Interviewer: The target is a phage gp6-like head-tail connector protein from Limosilactobacillus.

Target sequence: MIDTQSMLDELCLDATDETTQLITDLLSQSESIIRDSVDKTKSIASYEQDPIFIRAAKTLCTQLYYDRTLTGGMSLGLQMMINHLKGEVGADGYKPNSTV

Starting nanobody, numbered sequentially rather than by an antibody scheme: QVQLVESGGALVQPGGSLRLSCAASGFTLSTSLIRWYRQAPGKEREWVAGIAGIGGFTSYEDSVEGRFTISRDDARNTVYLQMNSLKPEDTAVYYCTKLDFDLEDGEGYDYWGQGTQVTVSS

This is the structural model for those sequences.
Amino acid sequence: MIDTQSMLDELCLDATDETTQLITDLLSQSESIIRDSVDKTKSIASYEQDPIFIRAAKTLCTQLYYDRTLTGGMSLGLQMMINHLKGEVGADGYKPNSTV
Amino acid sequence: QVQLVESGGALVQPGGSLRLSCAASGFTLSTSLIRWYRQAPGKEREWVAGIAGIGGFTSYEDSVEGRFTISRDDARNTVYLQMNSLKPEDTAVYYCTKLDFDLEDGEGYDYWGQGTQVTVSS
Repeated sequence: MIDTQSMLDELCLDATDETTQLITDLLSQSESIIRDSVDKTKSIASYEQDPIFIRAAKTLCTQLYYDRTLTGGMSLGLQMMINHLKGEVGADGYKPNSTV
Repeated sequence: QVQLVESGGALVQPGGSLRLSCAASGFTLSTSLIRWYRQAPGKEREWVAGIAGIGGFTSYEDSVEGRFTISRDDARNTVYLQMNSLKPEDTAVYYCTKLDFDLEDGEGYDYWGQGTQVTVSS
């Protein structure tokens, strides 16, 4: 699970009922958008074991915090993370490569 | 298999009202970010309104705020755009979109419907 307090800290927000609810909602929205963009047949829980997914979700959460319906663009960093996650799905019969 | 089908476009008089529908399938509407865009002939596509699935946040382009209302009916898997006090400047094809970061196609980050024509003239 992505820690809401961790995201509040990244945004320099005090933890109140209001900020906690907002960030929880934005994180959940971000996870849903990224999962749907990569492979909507997989569960959020399965993606949360991938540190690239976690970083992508936090990045999108930051964008949504400042632009609630994302009228702006997508950052290059987010694009690269989504491409990485798509590559993992496309190699279903192949374990994620660990560089040893 | 994501599909978005707009309907409800019509010819209306200035000052009239119209409700557009966006029927969604192939994804969970209640956790998706849905936006309405419009494109008048010879003009660039412009964003009109958006609704977040989680949290229910809405936002509107300045020229429609106070006149248009975006809403969602999860039981019908449908997003609506209620358009009041319509003006000739609102004449356009209206599209609903689902945010999706599909970088491999090079088409940006939205799935698009086919659009529905709204014409406001006396």

Designer: Every structure and every effect on binding described here is computed, not measured.

Interviewer: What does S59Y, in the binder's CDR2, do?

Designer: It comes out far behind the starting design in the prediction. Serine hydrogen-bonds to target T69, whereas the tyrosine mutant cannot be placed reliably on the target. A bulky ring may not fit against that loop, so serine stays.

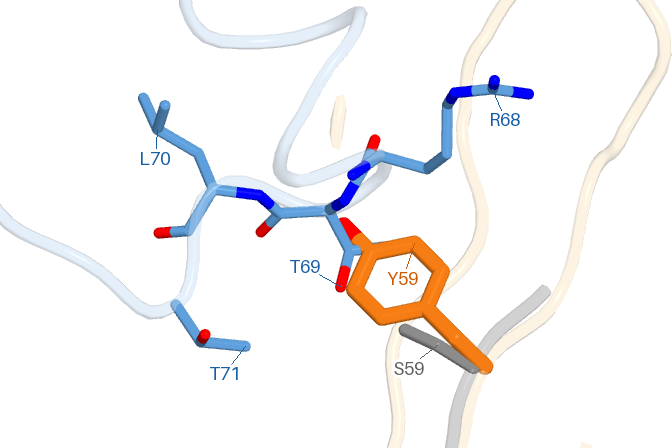
S59Y laid onto the earlier design's pose, with the old side chain gray, the new one orange and target R68, T69, L70 and T71 blue. These views use one predicted model apiece and draw its polar contacts as dashes; the text goes by what most predictions agree on, which may be fewer bonds.

Interviewer: And F57Y, also in CDR2?

Designer: The modelled interface improves. Both rings lie against target L22, D25, L26 and R68, but tyrosine adds a hydrogen bond to D25. That bond plausibly outweighs some CDR3 contacts lost with target I33, S37 and L78. This mutant becomes the running best.

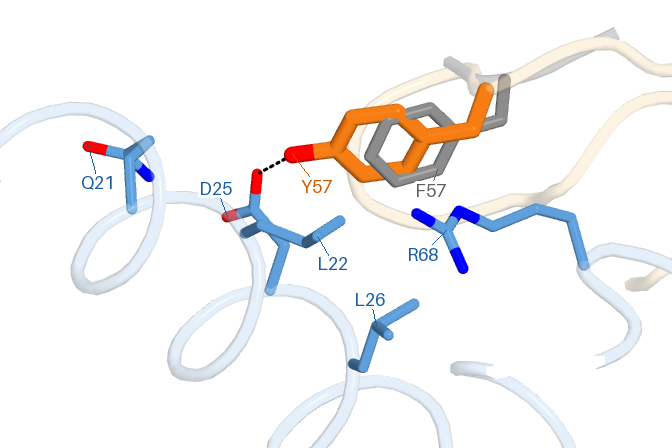
F57Y beside target Q21, L22, D25, L26 and R68.

Interviewer: What about Y57M at the same position?

Designer: It is predicted to impair binding severely. No dependable binding arrangement emerges. Flexible methionine offers neither a flat ring nor a hydroxyl for target D25, which may be why. Tyrosine is kept.

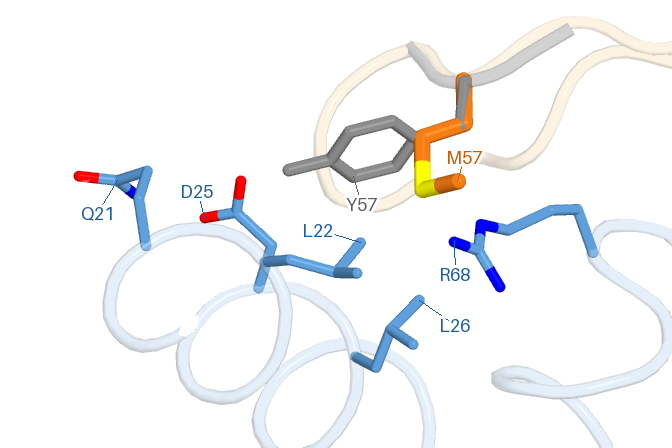
Y57M laid onto the earlier design's pose, near target L22, D25, L26 and R68.

Interviewer: How does L103W fare in CDR3?

Designer: It is predicted to be neutral. Leucine only grazes target N83 and K86, and tryptophan brushes those and Q79, while binder Y57 loses contact with target L26. Extra bulk seems to find little to grip at this edge, and the edit is not kept.

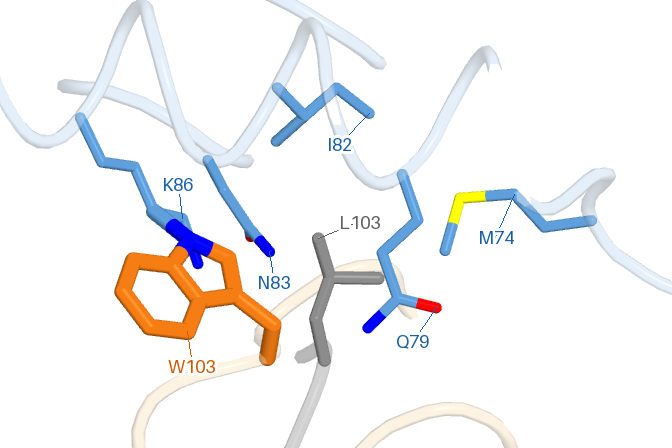
L103W with target M74, Q79, I82, N83 and K86.

Interviewer: What happens with T31N in CDR1?

Designer: The modelled interface deteriorates sharply. Threonine's backbone hydrogen-bonds to target Q29, and with asparagine the binder's placement becomes uncertain. A backbone bond does not explain a side-chain preference, though branched threonine might help shape the loop. It stays.

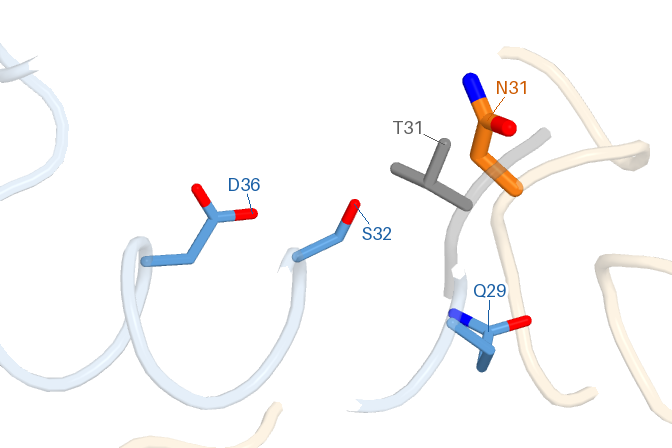
T31N near target Q29, S32 and D36.

Interviewer: Suppose CDR2 and CDR3 change together, with S59E/L99F?

Designer: That pair comes out ahead in the prediction. Position 59 trades its hydrogen bond to target T69 for contact with R68 and a bond to its backbone, although glutamate sits near the like charge of target D67. Phenylalanine keeps leucine's contact with target L70 and also reaches M74, both suitable hydrophobic partners. This mutant cannot separate the two effects, and both edits enter the running best.

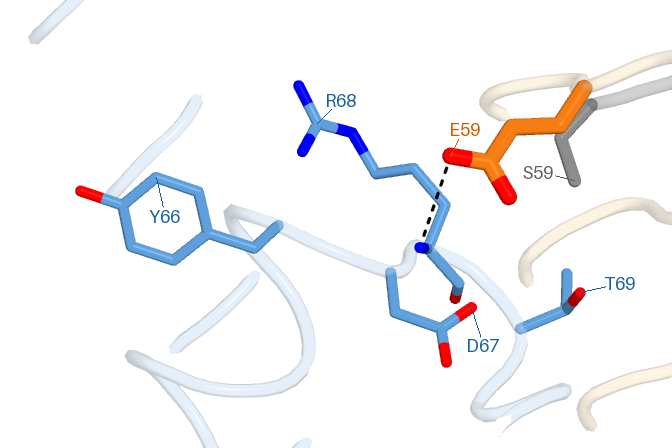
S59E beside target Y66, D67, R68 and T69.

Interviewer: How does a different ring do, with Y57H?

Designer: It is predicted to be deleterious. Histidine still touches target L22 and hydrogen-bonds to D25, but loses R68. The bond alone therefore seems insufficient, and the larger ring lying against arginine probably matters too. Tyrosine remains.

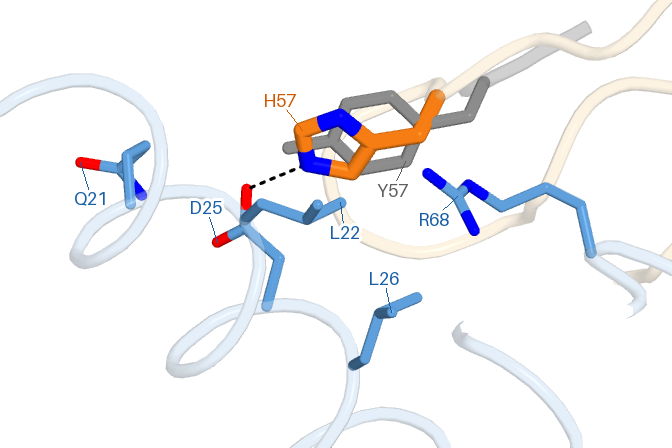
Y57H among target L22, D25, L26 and R68.

Interviewer: What does A52L do in CDR2?

Designer: It is predicted to improve binding. Alanine scarcely reaches target Q29, R68 and T69, while leucine rests against Q29 and R68, apparently filling spare room between helix and loop. Other contacts shift: target I33 gains binder F99 as a partner and loses binder L33, and binder D100 hydrogen-bonds to target S37 again. The edit is carried forward.

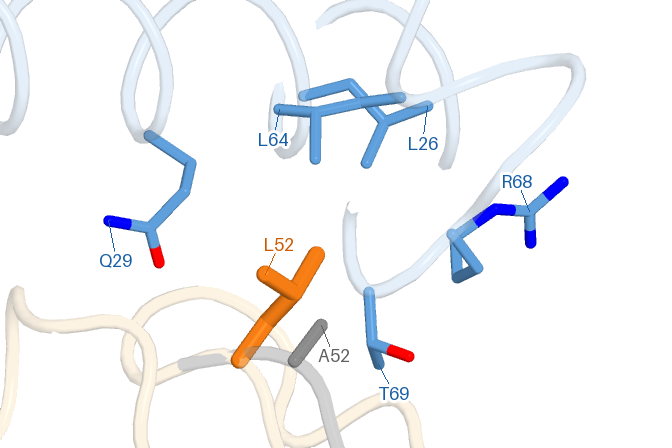
A52L with target L26, Q29, L64, R68 and T69.

Interviewer: And L33M/F99W, in CDR1 and CDR3?

Designer: This mutant falls far behind in the prediction and is set aside. Binder residue 33 still meets target T69 and L70, and residue 99 still meets target I33 and L70. Binder D100 loses contact with target S37, but the contacts hardly explain so large a drop. Crowding around target L70 is possible, with neither edit singled out.

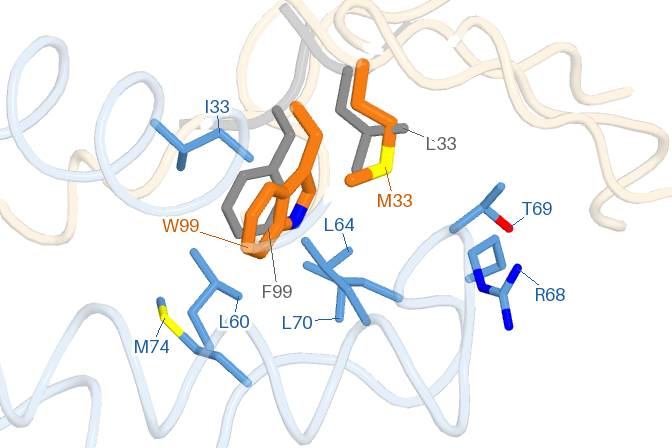
L33M/F99W with target I33, L60, L64, T69, L70 and M74.

Interviewer: What about swapping isomers in CDR2, with I54L?

Designer: It is predicted to be strongly deleterious. Isoleucine lies along target D25, S28 and Q29, with its backbone bonded to Q29, and the leucine mutant has no trustworthy placement. Since the two are equal in size, the position of the branch probably matters against this helix. Isoleucine stays.

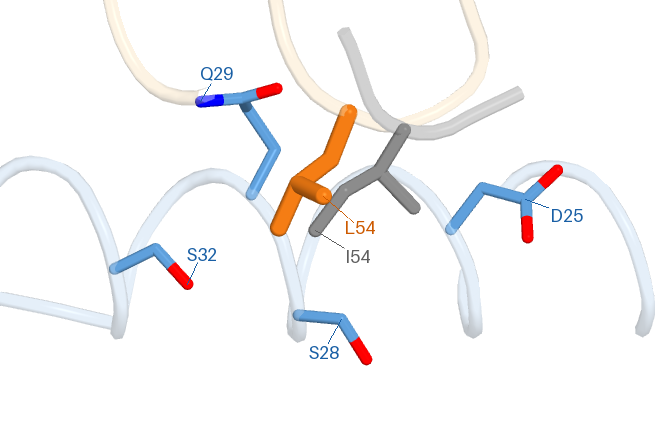
I54L beside target D25, S28, Q29 and S32.

Interviewer: And G53S, next door?

Designer: The modelled interface deteriorates greatly, so glycine is retained. The backbone hydrogen bond to target Q29 survives, leaving no explanation in the contacts. The loop may need a backbone shape, or a close approach, that glycine allows most easily.

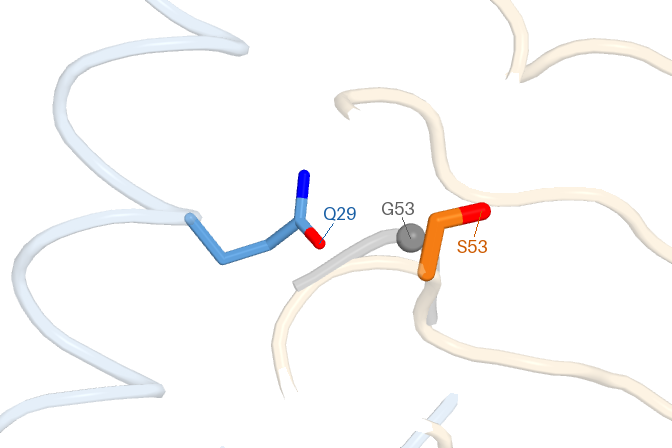
G53S with target Q29.

Interviewer: Back in CDR1, what does T31P give?

Designer: It comes out behind in the prediction. Proline preserves the backbone bond to target Q29. Elsewhere, binder E59 loses its packing against target T69 and binder E107 gains contact with target Q79. Proline's rigidity may shift how the binder sits, though that is only an inference. Threonine is kept.

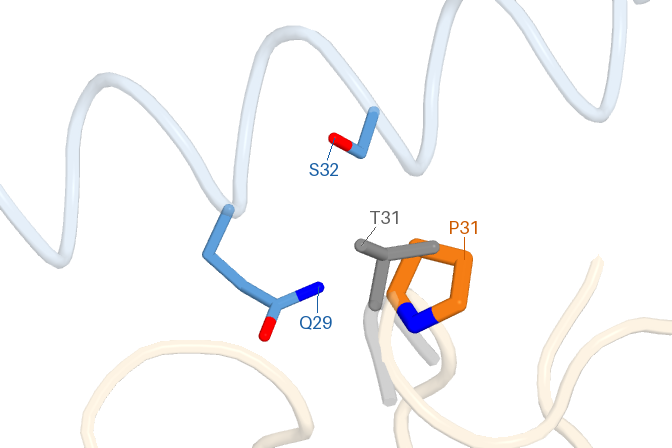
T31P near target Q29 and S32.

Interviewer: How about D102T in CDR3?

Designer: Predicted binding is about the same. In the running best, aspartate has only a glancing contact with target K86, and threonine makes a backbone hydrogen bond to it. The negative charge thus appears dispensable despite the nearby lysine. The edit is not adopted.

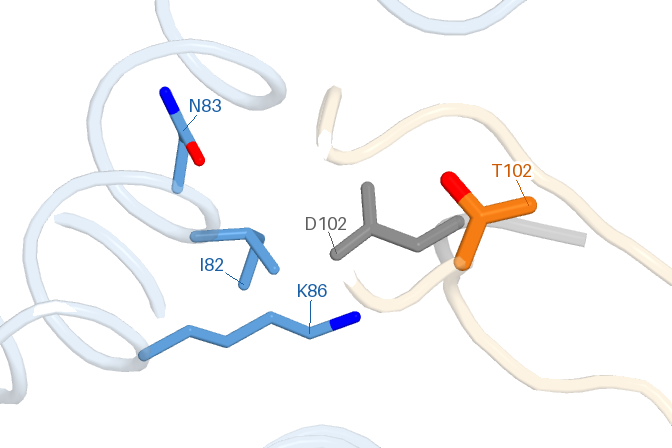
D102T with target I82, N83 and K86.

Interviewer: What comes of E59Q/L103G?

Designer: Together they are predicted to be beneficial. Glutamine keeps the contacts with target R68 and T69 and replaces the like-charge encounter with D67 by a hydrogen bond, since its neutral amide can donate to a carboxylate. It also bonds to the R68 backbone. At binder position 103, leucine has no steady contact and glycine only skims target K86, while nearby binder D100 lets go of target S37. The chemistry points to glutamine, but glycine could contribute through loop shape. Both join the running best.

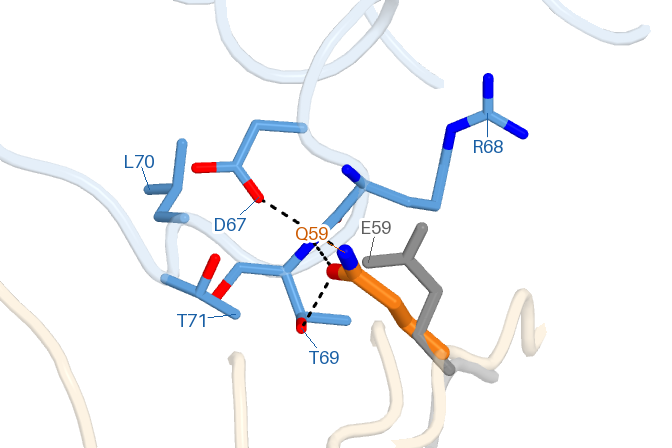
E59Q beside target D67, R68, T69, L70 and T71.

Interviewer: What does G55R do in CDR2?

Designer: It is predicted to impair binding. Glycine hardly meets target D25, whereas arginine forms a salt bridge with it and a hydrogen bond to Q21. However, binder G53 loses its backbone bond to target Q29, and binder I54 loses target D25 and S28. The new contacts seem to cost the loop its close fit, so glycine stays.

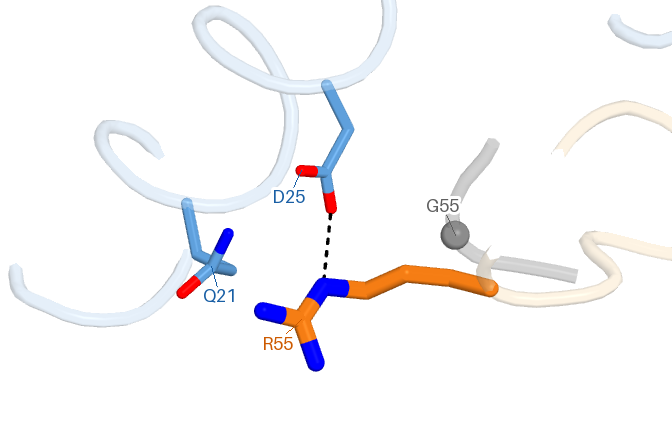
G55R with target Q21 and D25.

Interviewer: And G53E/F101M, in CDR2 and CDR3?

Designer: The prediction puts it far behind, and neither edit is kept. Glutamate retains the backbone bond to target Q29. Methionine occupies phenylalanine's largely hydrophobic site among target I33, S37, L60, M74, L78 and I82, adding I34 but losing the backbone bond to K86. The G53S result makes losing glycine a suspect, though this pair cannot settle it.

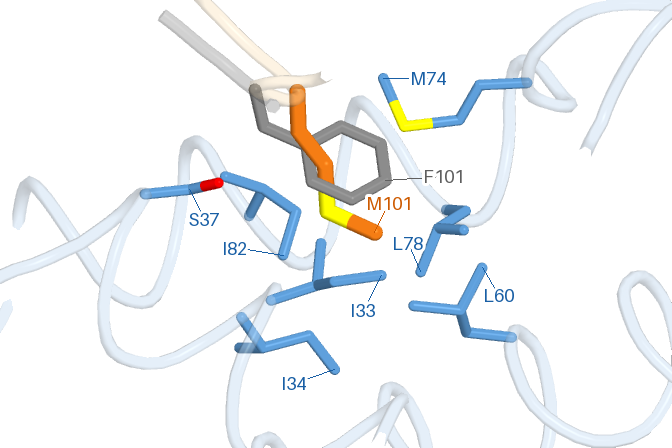
F101M among target I33, I34, S37, L60, M74, L78 and I82.

Interviewer: What if the pairing is F101M/D105Y, both in CDR3?

Designer: That comes out about level in the prediction, and the running best is unchanged. Methionine keeps target I33, L60, M74 and I82, along with the backbone bonds to S37 and K86. Binder position 105 goes from a faint contact with target Q79 and N83 to a backbone bond with Q79. Methionine looks tolerable, which further implicates G53E in the previous mutant, although tyrosine could be masking a cost here.

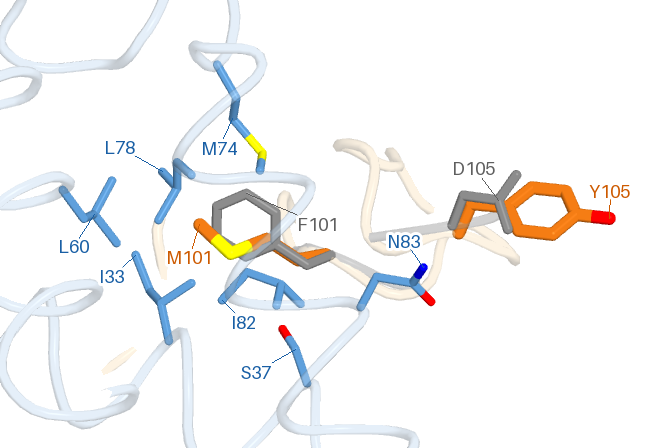
F101M/D105Y with target I33, S37, L60, M74, L78, I82 and N83.

Interviewer: What happens when F99L restores the starting residue?

Designer: The modelled interface deteriorates. Leucine touches target L70 and M74, while phenylalanine here touches only L70, so the local contacts do not explain it. Binder L52 does lose target L64, suggesting a wider shift. This single edit supports phenylalanine in the present setting, and it stays.

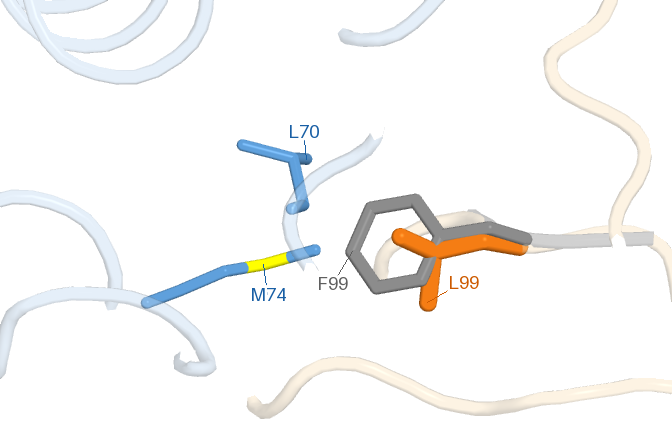
F99L beside target L70 and M74.

Interviewer: How does L33V/Y57L, in CDR1 and CDR2, turn out?

Designer: It is predicted to impair binding greatly. Valine keeps target T69 but exchanges L70 for Q29 and I33. Leucine at binder position 57 retains only target R68, losing L22 and D25 along with the hydrogen bond. That fits the other replacements of tyrosine, though valine may share the blame. Neither is carried forward.

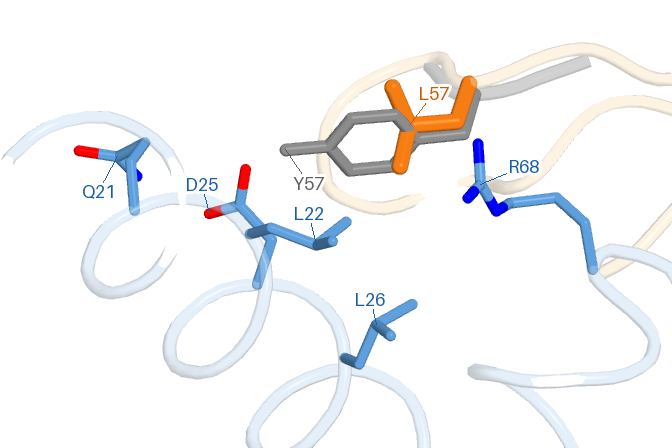
Y57L near target Q21, L22, D25, L26 and R68.

Interviewer: Which design is best overall?

Designer: The one carrying A52L/F57Y/S59Q/L99F/L103G, which comes out far ahead of the start in the prediction and has a confidently modelled interface.

Its sequence is: QVQLVESGGALVQPGGSLRLSCAASGFTLSTSLIRWYRQAPGKEREWVAGILGIGGYTQYEDSVEGRFTISRDDARNTVYLQMNSLKPEDTAVYYCTKFDFDGEDGEGYDYWGQGTQVTVSS

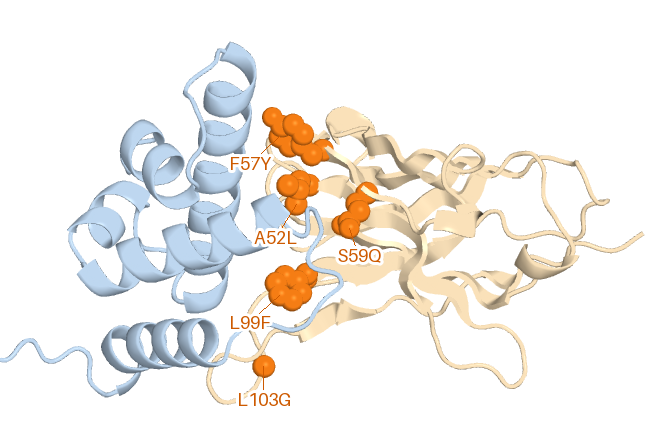
The whole final complex, with the target pale blue, the binder pale orange and the side chains that differ from the start as orange spheres.

Interviewer: So what does this target want from a binder?

Designer: The predictions favor a closely fitted CDR2. That means leucine at 52 to fill space by target Q29 and L64, glycine at 53 and 55, and isoleucine at 54. The backbones of binder T31, G53 and I54 all bond to target Q29. At 57 they favor tyrosine, with a ring for target L22 and R68 and a hydroxyl for D25. At 59, a neutral hydrogen-bonding side chain such as glutamine appears to suit the target loop from D67 to T69, though its effect is never isolated.

Binder L33, R35 and W47 hold the target stretch from T69 to T71, and phenylalanine is favored over leucine at 99, beside target L70. Binder F101 supplies a large hydrophobic side chain among target I33, L60, M74, L78 and I82, where methionine may also serve. Binder positions 102, 103 and perhaps 105 look more permissive.

The predictions disfavor adding a side chain at binder position 53, moving the branch at 54, replacing Y57 with something smaller or nonaromatic, putting tyrosine at 59, and putting asparagine or proline at 31. They also disfavor both paired edits that replace binder L33. Even a new salt bridge, as at 55, can accompany weaker predicted binding when the neighboring residues lose their fit.